# A minibinder against a Gracilibacillus competence protein

The surface this binder covers is one face of a helix on a competence protein from Gracilibacillus, together with a neighboring loop. Polar and charged side chains lie toward one end of the helix, and mostly nonpolar ones toward the other. The binder, a helical protein of 73 residues, meets this surface with its first and third helices.

Target sequence, possibly one domain of the protein: MYRITKKTLAITPYYDLHFQSKVVETEKEVLSTDAPLQIIQENCLHYGASYEGRKQSVRHHLPFFQKTPIPIHPAHNIYCFPTKSPRSYDCYWLFYAHIYKINAGDYDSSVIHFTNGLQLILAESFHSLQNQYDRTSICKVVFQSLE

Starting binder: MTPLEVAEKFMRQLKILSDDPELIDPKKTDYSQATTKEGAKEFVRENLKKYKVSNKKIRDILEKHFIEEIDNL

Computed backbone of the complex, before any changes:
């Protein structure tokens, strides 16, 4: 099972005979036999509460009922968001702290610019991803205020 | 970030949290007041009065956060 840390930038679907995820870190990529949502769920438990409990906690404070941002480890500034429904086979998980900016790409795509200079191109609209980024920023502000 | 960039970020988050998000268009908002720190702080306060956020706790958190972000520029 992959361990989410401060170095985690993105968890991407990656389908072959042996792997289900490619995790992008600041200096390397890690292949995992677990699906992206399974990685999220196990890391939620590891850091002290279930994925469902964290979703409910966010929804208690904020009206983010679909594609809910997840506070994986607030004390270490680890917040992430799904790019679409978490049940979709092509859902990416992006880590808020490492995103420098989001730009529109070609044909309703987006380019994610990470603080380390890496780029990721996604088949999701700029409006959709900017909205998820902004929702996650709000989530971080709210959860920091509870500390 | 500049005071203007913080004000633009604030308006996007206000739209997300507002009871009437259709009344807010961050791209068509007049930011001329928000080119200085003091102007940007007043811009934040004025827009929180102008647009409804019925969750008072969230409105107060948002205000405190953006005033502090501007002060730290």
């Amino acid at each position: 099972m992959y361990r989410i840390t401060k170095k985690t930038l993105a968890i991407t679907p990656y389908y072959d005979l042996h792997f289900q995820s490619k995790v992008v870190e600041t200096e390397k990529e890690v292949l995992s036999t677990d699906a992206p949502l399974q990685i999220i769920q196990e890391n939620c438990l590891h850091y002290g509460a279930s994925y469902e409990g964290r979703k409910q906690s966010v929804r208690h404070h904020l009206p983010f009922f679909q594609k809910t941002p997840i506070p994986i480890h607030p004390a270490h500034n680890i917040y992430c968001f799904p790019t679409k429904s978490p049940r979709s086979y092509d859902c990416y998980w992006l880590f808020y702290a490492h995103i420098y900016k989001i730009n529109a790409g070609d044909y309703d795509s987006s380019v994610i610019h990470f603080t380390n200079g890496l780029q990721l191109i996604l088949a999701e609209s700029f409006h959709s991803l900017q909205n998820q980024y902004d929702r996650t920023s709000i989530c971080k502000v709210v959860f920091q205020s509870l500390e | 970030m500049t005071p203007l960039e913080v004000a633009e970020k604030f308006m996007r988050q206000l739209k997300i949290l507002s009871d009437d998000p259709e009344l807010i268009d961050p791209k068509k908002t007049d930011y001329s007041q928000a080119t200085t720190k003091e102007g940007a702080k007043e811009f934040v306060r004025e827009n929180l009065k102008k647009y409804k956020v019925s969750n008072k706790k969230i409105r107060d958190i948002l205000e405190k956060h953006f005033i502090e972000e501007i002060d730290n520029l």

At the outset, binder Arg12 forms a salt bridge with target Asp134, and binder Gln13 hydrogen-bonds to target Ser137. Binder Gln13, Ile16 and Leu17 gather around target Ile138, with Ile16 also reaching Phe64, Asp134 and Arg135. From helix 3, binder Ile61 and His65 rest on target Ser145 and Val141, respectively.

All structures and outcomes here come from predicting each complex and evaluating its interface by computer, not from measurement. Each candidate carries one substitution and is compared with the working design, the best binder up to that point.

## Helices 3 and 2

The first candidate changes binder Ile61 to Leu, and it ranks higher. Isoleucine lies against target Ser145, while leucine keeps that contact and also reaches Val142. The two side chains are the same size, but leucine branches farther from the backbone, which probably places a methyl group better against the nonpolar valine. Leu61 enters the working design.

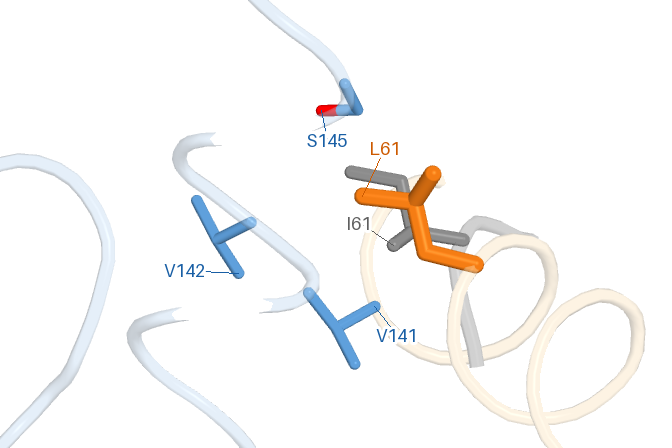
Ile61 to Leu near target Val141, Val142 and Ser145, with the old side chain in gray, the new one in orange and target residues in blue. Throughout, dashed lines are the polar contacts of just the one model drawn; the text goes by what most predictions agree on, which may be fewer bonds.

Changing binder Lys49 to Glu leaves the ranking about the same. This helix 2 position has no consistent contact with the target in either form, which is probably why even a charge reversal matters so little. The working design keeps Lys49.

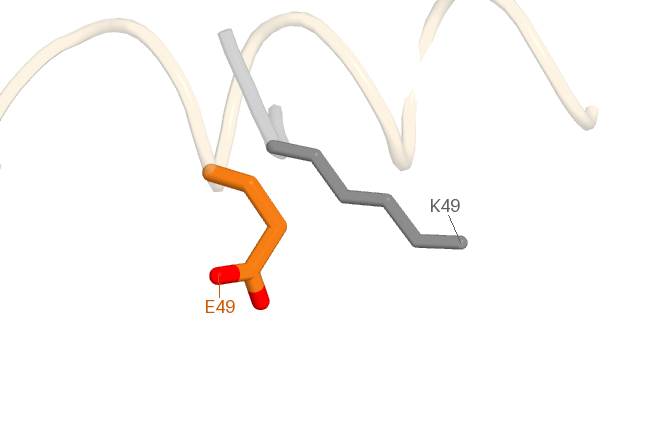
Lys49 to Glu, with no target residue close enough to be drawn.

## The Asp134 site and the helix 3 face

With binder Arg12 to Lys, predicted affinity falls sharply. Arginine lies along target Gln130 and Asp134 and forms a salt bridge with the aspartate, whereas the lysine variant cannot be placed on the target with confidence. Positive charge alone seems insufficient. Arginine's flat guanidinium group reaches farther and can donate paired hydrogen bonds to a carboxylate, a geometry that lysine's amine cannot match.

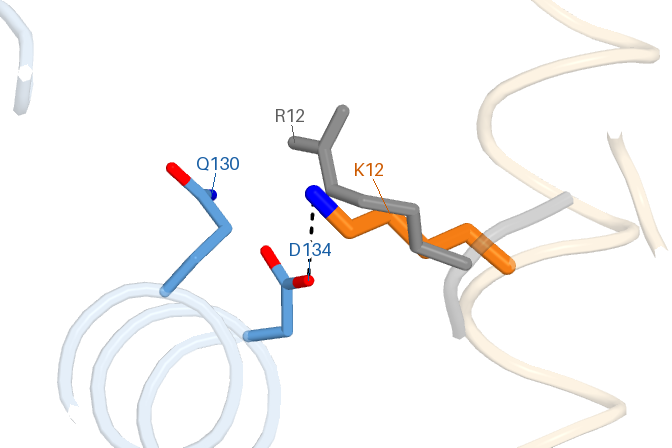
Arg12 to Lys beside target Gln130 and Asp134.

Binder Ile58 to Ser is strongly disfavored by the calculation. Isoleucine only grazes target His61, Leu62 and Val142, yet with serine the prediction finds no reliable arrangement of the complex. Such light contacts do not readily explain the loss. Isoleucine may help support helix 3 or fill the space beside the target loop.

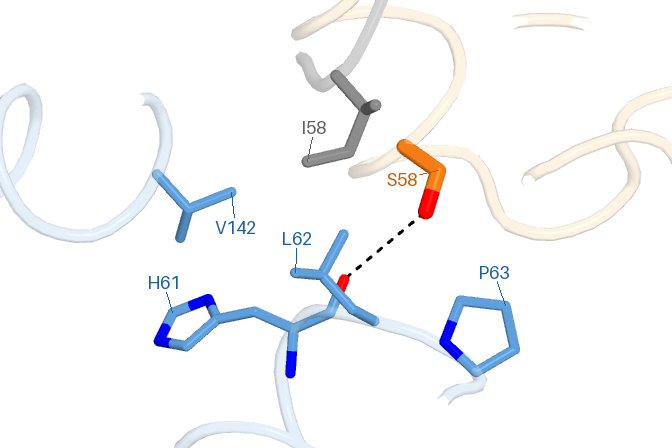
Ile58 to Ser near target His61, Leu62, Pro63 and Val142.

Binder Arg12 to Gln ranks far lower. Glutamine can donate hydrogen bonds, but it is shorter and neutral, so it cannot reproduce the salt bridge to target Asp134. The binder's position becomes uncertain, suggesting that a polar amide is no substitute for arginine here.

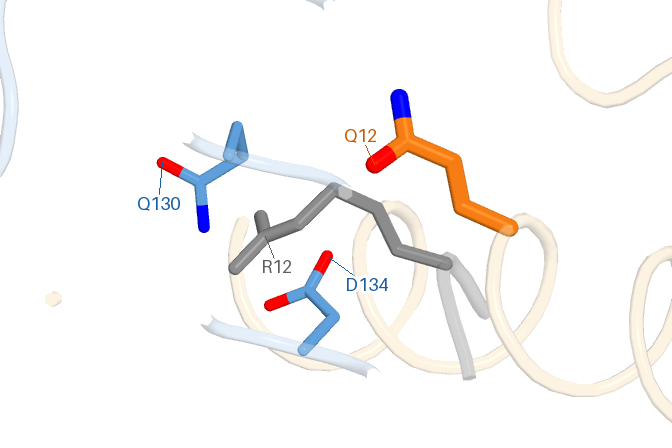
Arg12 to Gln with target Gln130 and Asp134.

Replacing binder His65 with Phe brings a large drop in predicted affinity. Both rings sit against target Val141, so the contacts do not account for the difference. Phenylalanine might seem a natural partner for valine, but histidine's smaller, polar ring may better suit the surroundings. His65 stays.

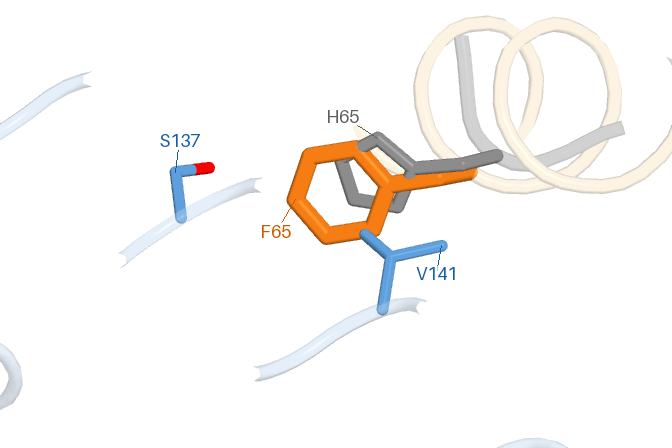
His65 to Phe near target Ser137 and Val141.

The candidate carrying binder Ile58 to Tyr ranks much lower. Where isoleucine brushes the target, tyrosine presses against Leu62 and Pro63 and hydrogen-bonds to the backbone of target His61. Binder Lys57 also gains a hydrogen bond to that histidine, but binder Leu61 loses its contact with target Ser145. The bulky ring may shift helix 3, gaining loop contacts at the expense of the overall fit. Taken with serine, this suggests that the site prefers a medium-sized nonpolar side chain.

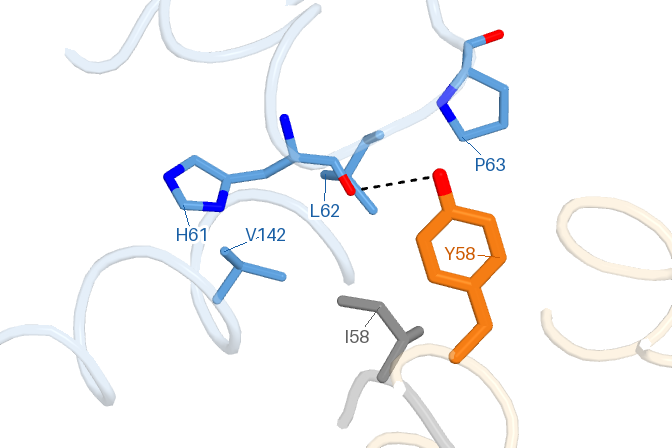
Ile58 to Tyr among target His61, Leu62, Pro63 and Val142.

## Helix 1 opposite Ile138 and Asp134

Predicted affinity drops steeply when binder Leu17 is changed to Lys. Leucine sits against target Ile138, and the lysine variant yields no dependable binding position. A likely reason is that a polar tip gives up favorable interactions with water when held against a hydrocarbon surface, and receives little in return.

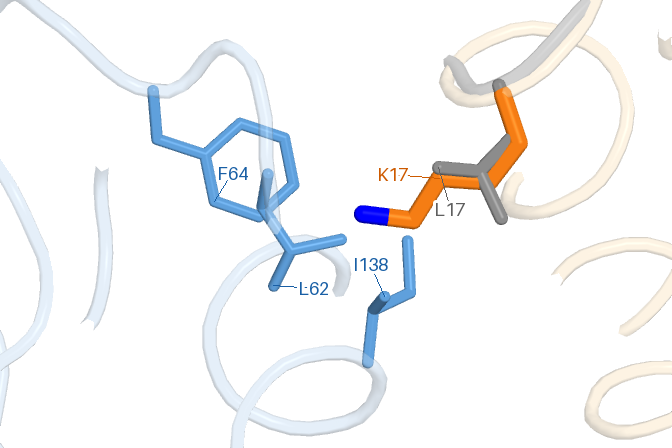
Leu17 to Lys, laid onto the earlier design's pose, with target Leu62, Phe64 and Ile138.

The calculation heavily disfavors binder Arg12 to Ser. In place of arginine's contacts with target Gln130 and Asp134, there is no trustworthy model of the interface. Serine's small, neutral hydroxyl presumably supplies neither the reach nor the charge that the aspartate needs.

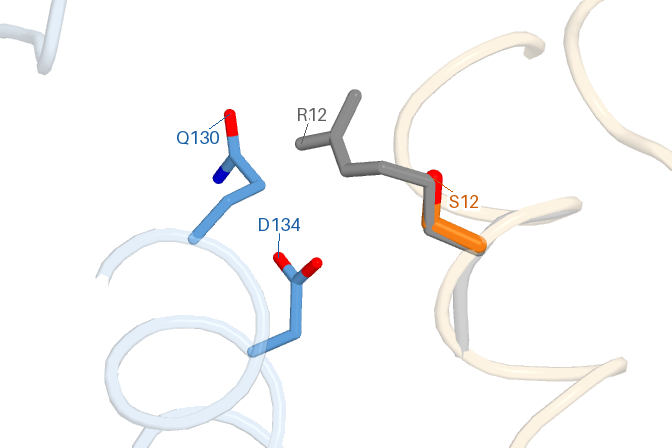
Arg12 to Ser, laid onto the earlier design's pose, with target Gln130 and Asp134.

Binder Leu17 to Asn also ranks far below the working design. Asparagine branches much as leucine does, but it offers a polar amide where leucine presents methyl groups to target Ile138, and the binder's placement again becomes unreliable. Since charged and neutral polar replacements fare alike, the position appears to need a nonpolar surface.

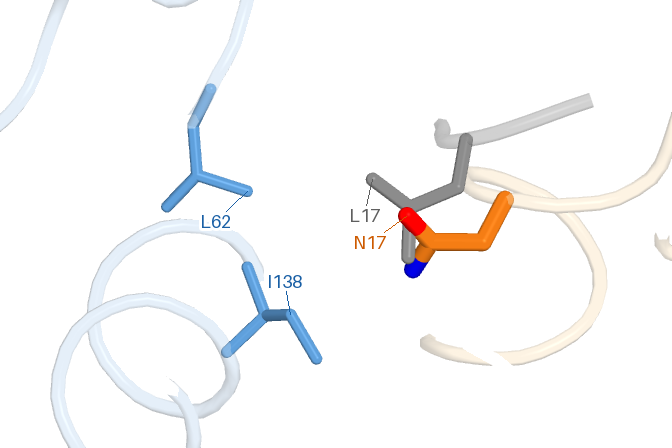
Leu17 to Asn near target Leu62 and Ile138.

For binder Arg12 to Asn, the fall in predicted affinity is large. Asparagine is uncharged and even shorter than glutamine, so it is unlikely to replace arginine's pairing with target Asp134. The prediction does not settle on a convincing complex.

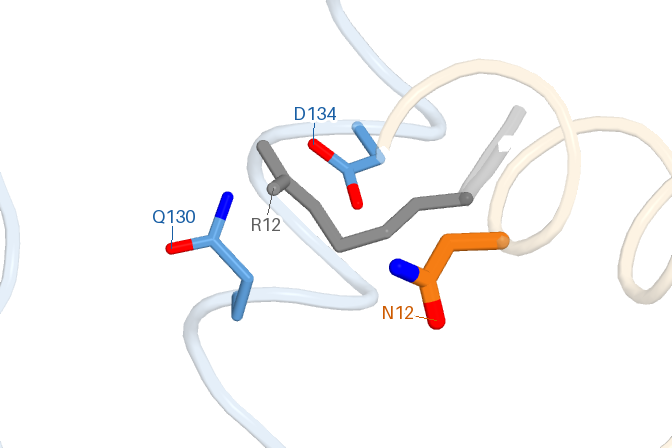
Arg12 to Asn next to target Gln130 and Asp134.

Binder Arg12 to His ranks far lower as well, and its position on the target is left in doubt. Histidine has a flat, nitrogen-bearing group, but it is short and mostly neutral near physiological pH. Together, the variants at this position suggest that target Asp134 calls for arginine's combination of length, charge and hydrogen-bond geometry. Arg12 remains in the working design.

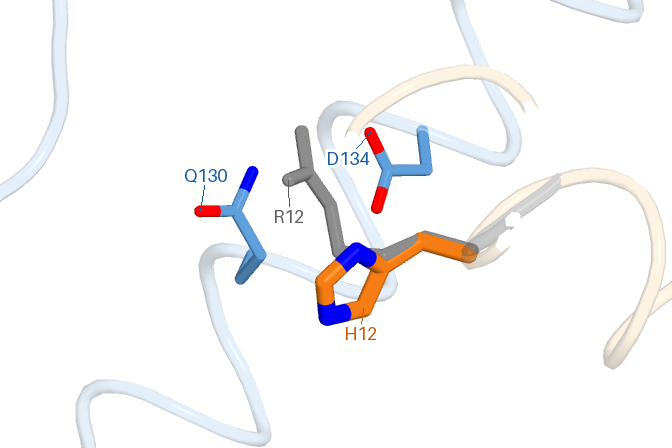
Arg12 to His, laid onto the earlier design's pose, with target Gln130 and Asp134.

## Along the target helix

Changing binder Leu61 to Arg lowers predicted affinity. Arginine keeps the contact with target Ser145 but loses the one with Val142. Elsewhere, binder Lys9 gains a hydrogen bond to target Tyr96, and binder Ile16 loses contact with target Arg135. Leucine is the only residue tried here that packs against Val142, which supports the idea that this nonpolar contact gives it the advantage. Leu61 is retained.

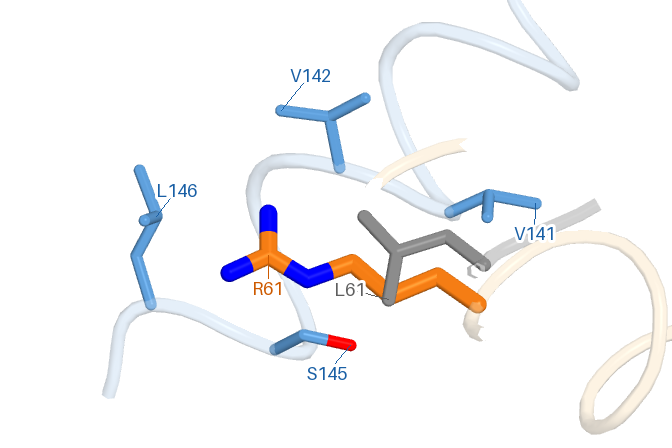
Leu61 to Arg near target Val141, Val142, Ser145 and Leu146.

Binder Lys9 to Gln is favored by the calculation. Lysine makes only glancing contact with target Tyr96 and Ser137, and glutamine is just as lightly engaged, though it also skims Asp134. These contacts leave the gain largely unexplained. One possibility is that a neutral side chain sits more comfortably a helical turn from the positive charge of binder Arg12. Gln9 joins Leu61 in the working design.

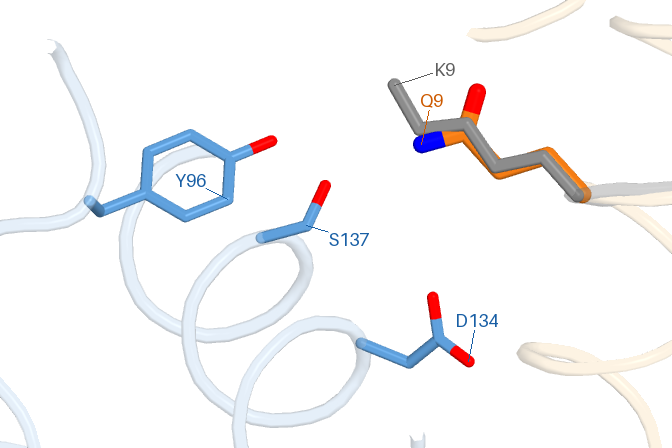
Lys9 to Gln with target Tyr96, Asp134 and Ser137.

The candidate with binder Gln13 to Arg ranks lower. Like glutamine, arginine hydrogen-bonds to target Ser137 and lies against Ile138, and it adds packing and a salt bridge with Asp134. An extra salt bridge is therefore no guarantee of a higher rank. The new charge may compete with binder Arg12 for the aspartate, or be costly to bury beside Ile138. Gln13 is kept.

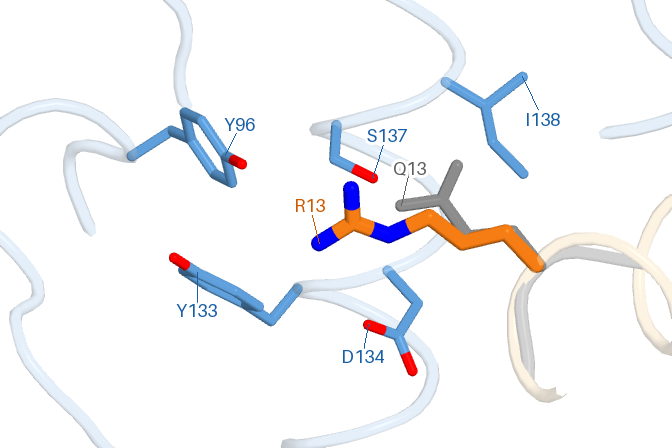
Gln13 to Arg among target Tyr96, Tyr133, Asp134, Ser137 and Ile138.

With binder Gln13 to Trp, predicted affinity rises. Glutamine's hydrogen bond to target Ser137 disappears, and the broad indole ring instead lies across Asp134, Ser137, Ile138 and Val141. Binder Leu61 now packs against target Val141 too. Covering this partly nonpolar stretch appears to be worth more than the polar bonds that glutamine or arginine offers. Trp13 is carried forward.

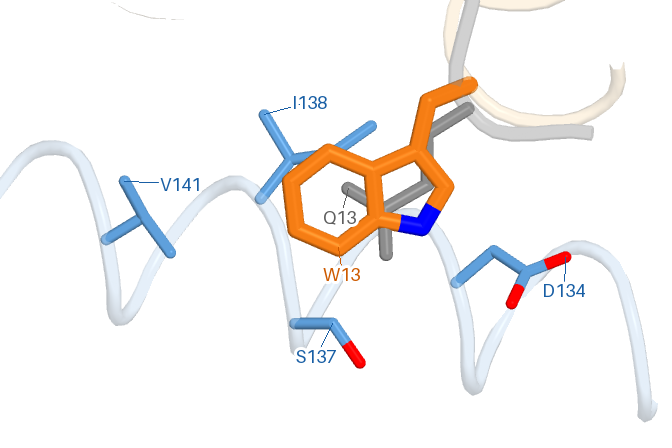
Gln13 to Trp against target Asp134, Ser137, Ile138 and Val141.

## The whole interface

The best design overall combines Ile61 to Leu, Lys9 to Gln and Gln13 to Trp. It ranks far higher than the starting binder, and its interface is predicted with confidence.

Final binder: MTPLEVAEQFMRWLKILSDDPELIDPKKTDYSQATTKEGAKEFVRENLKKYKVSNKKIRDLLEKHFIEEIDNL

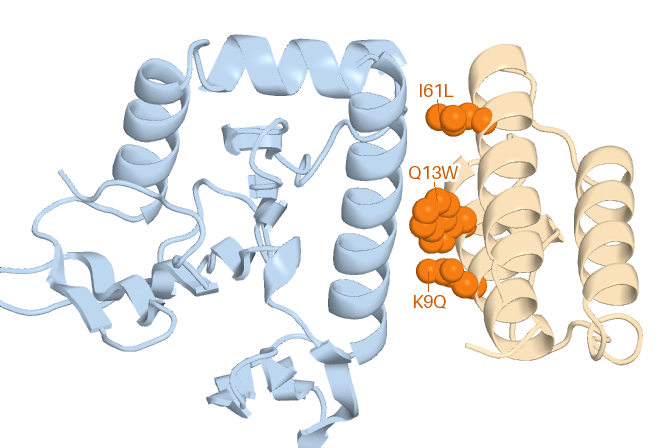
The final complex, with the target in pale blue, the binder in pale orange and the side chains that differ from the start as orange spheres.

The predictions favor a binder that pairs one salt bridge with a run of nonpolar packing along the target helix. On binder helix 1, position 12 wants arginine opposite target Asp134, and position 13 does best with a broad aromatic ring extending toward target Val141. Position 17 needs a nonpolar side chain such as leucine against target Ile138. Binder Ile16 links target Phe64 to the helix, although no alternative is tested there. At the edge, position 9 favors glutamine over lysine.

On binder helix 3, the predictions favor leucine at position 61, against target Val141, Val142 and Ser145, along with isoleucine at 58 and histidine at 65. They argue against replacing Arg12, even with lysine, and against polar residues at 17, arginine at 13 or 61, serine or tyrosine at 58, and phenylalanine at 65. New hydrogen bonds and salt bridges are best judged by how the whole interface fares, since several candidates gain them and still rank lower.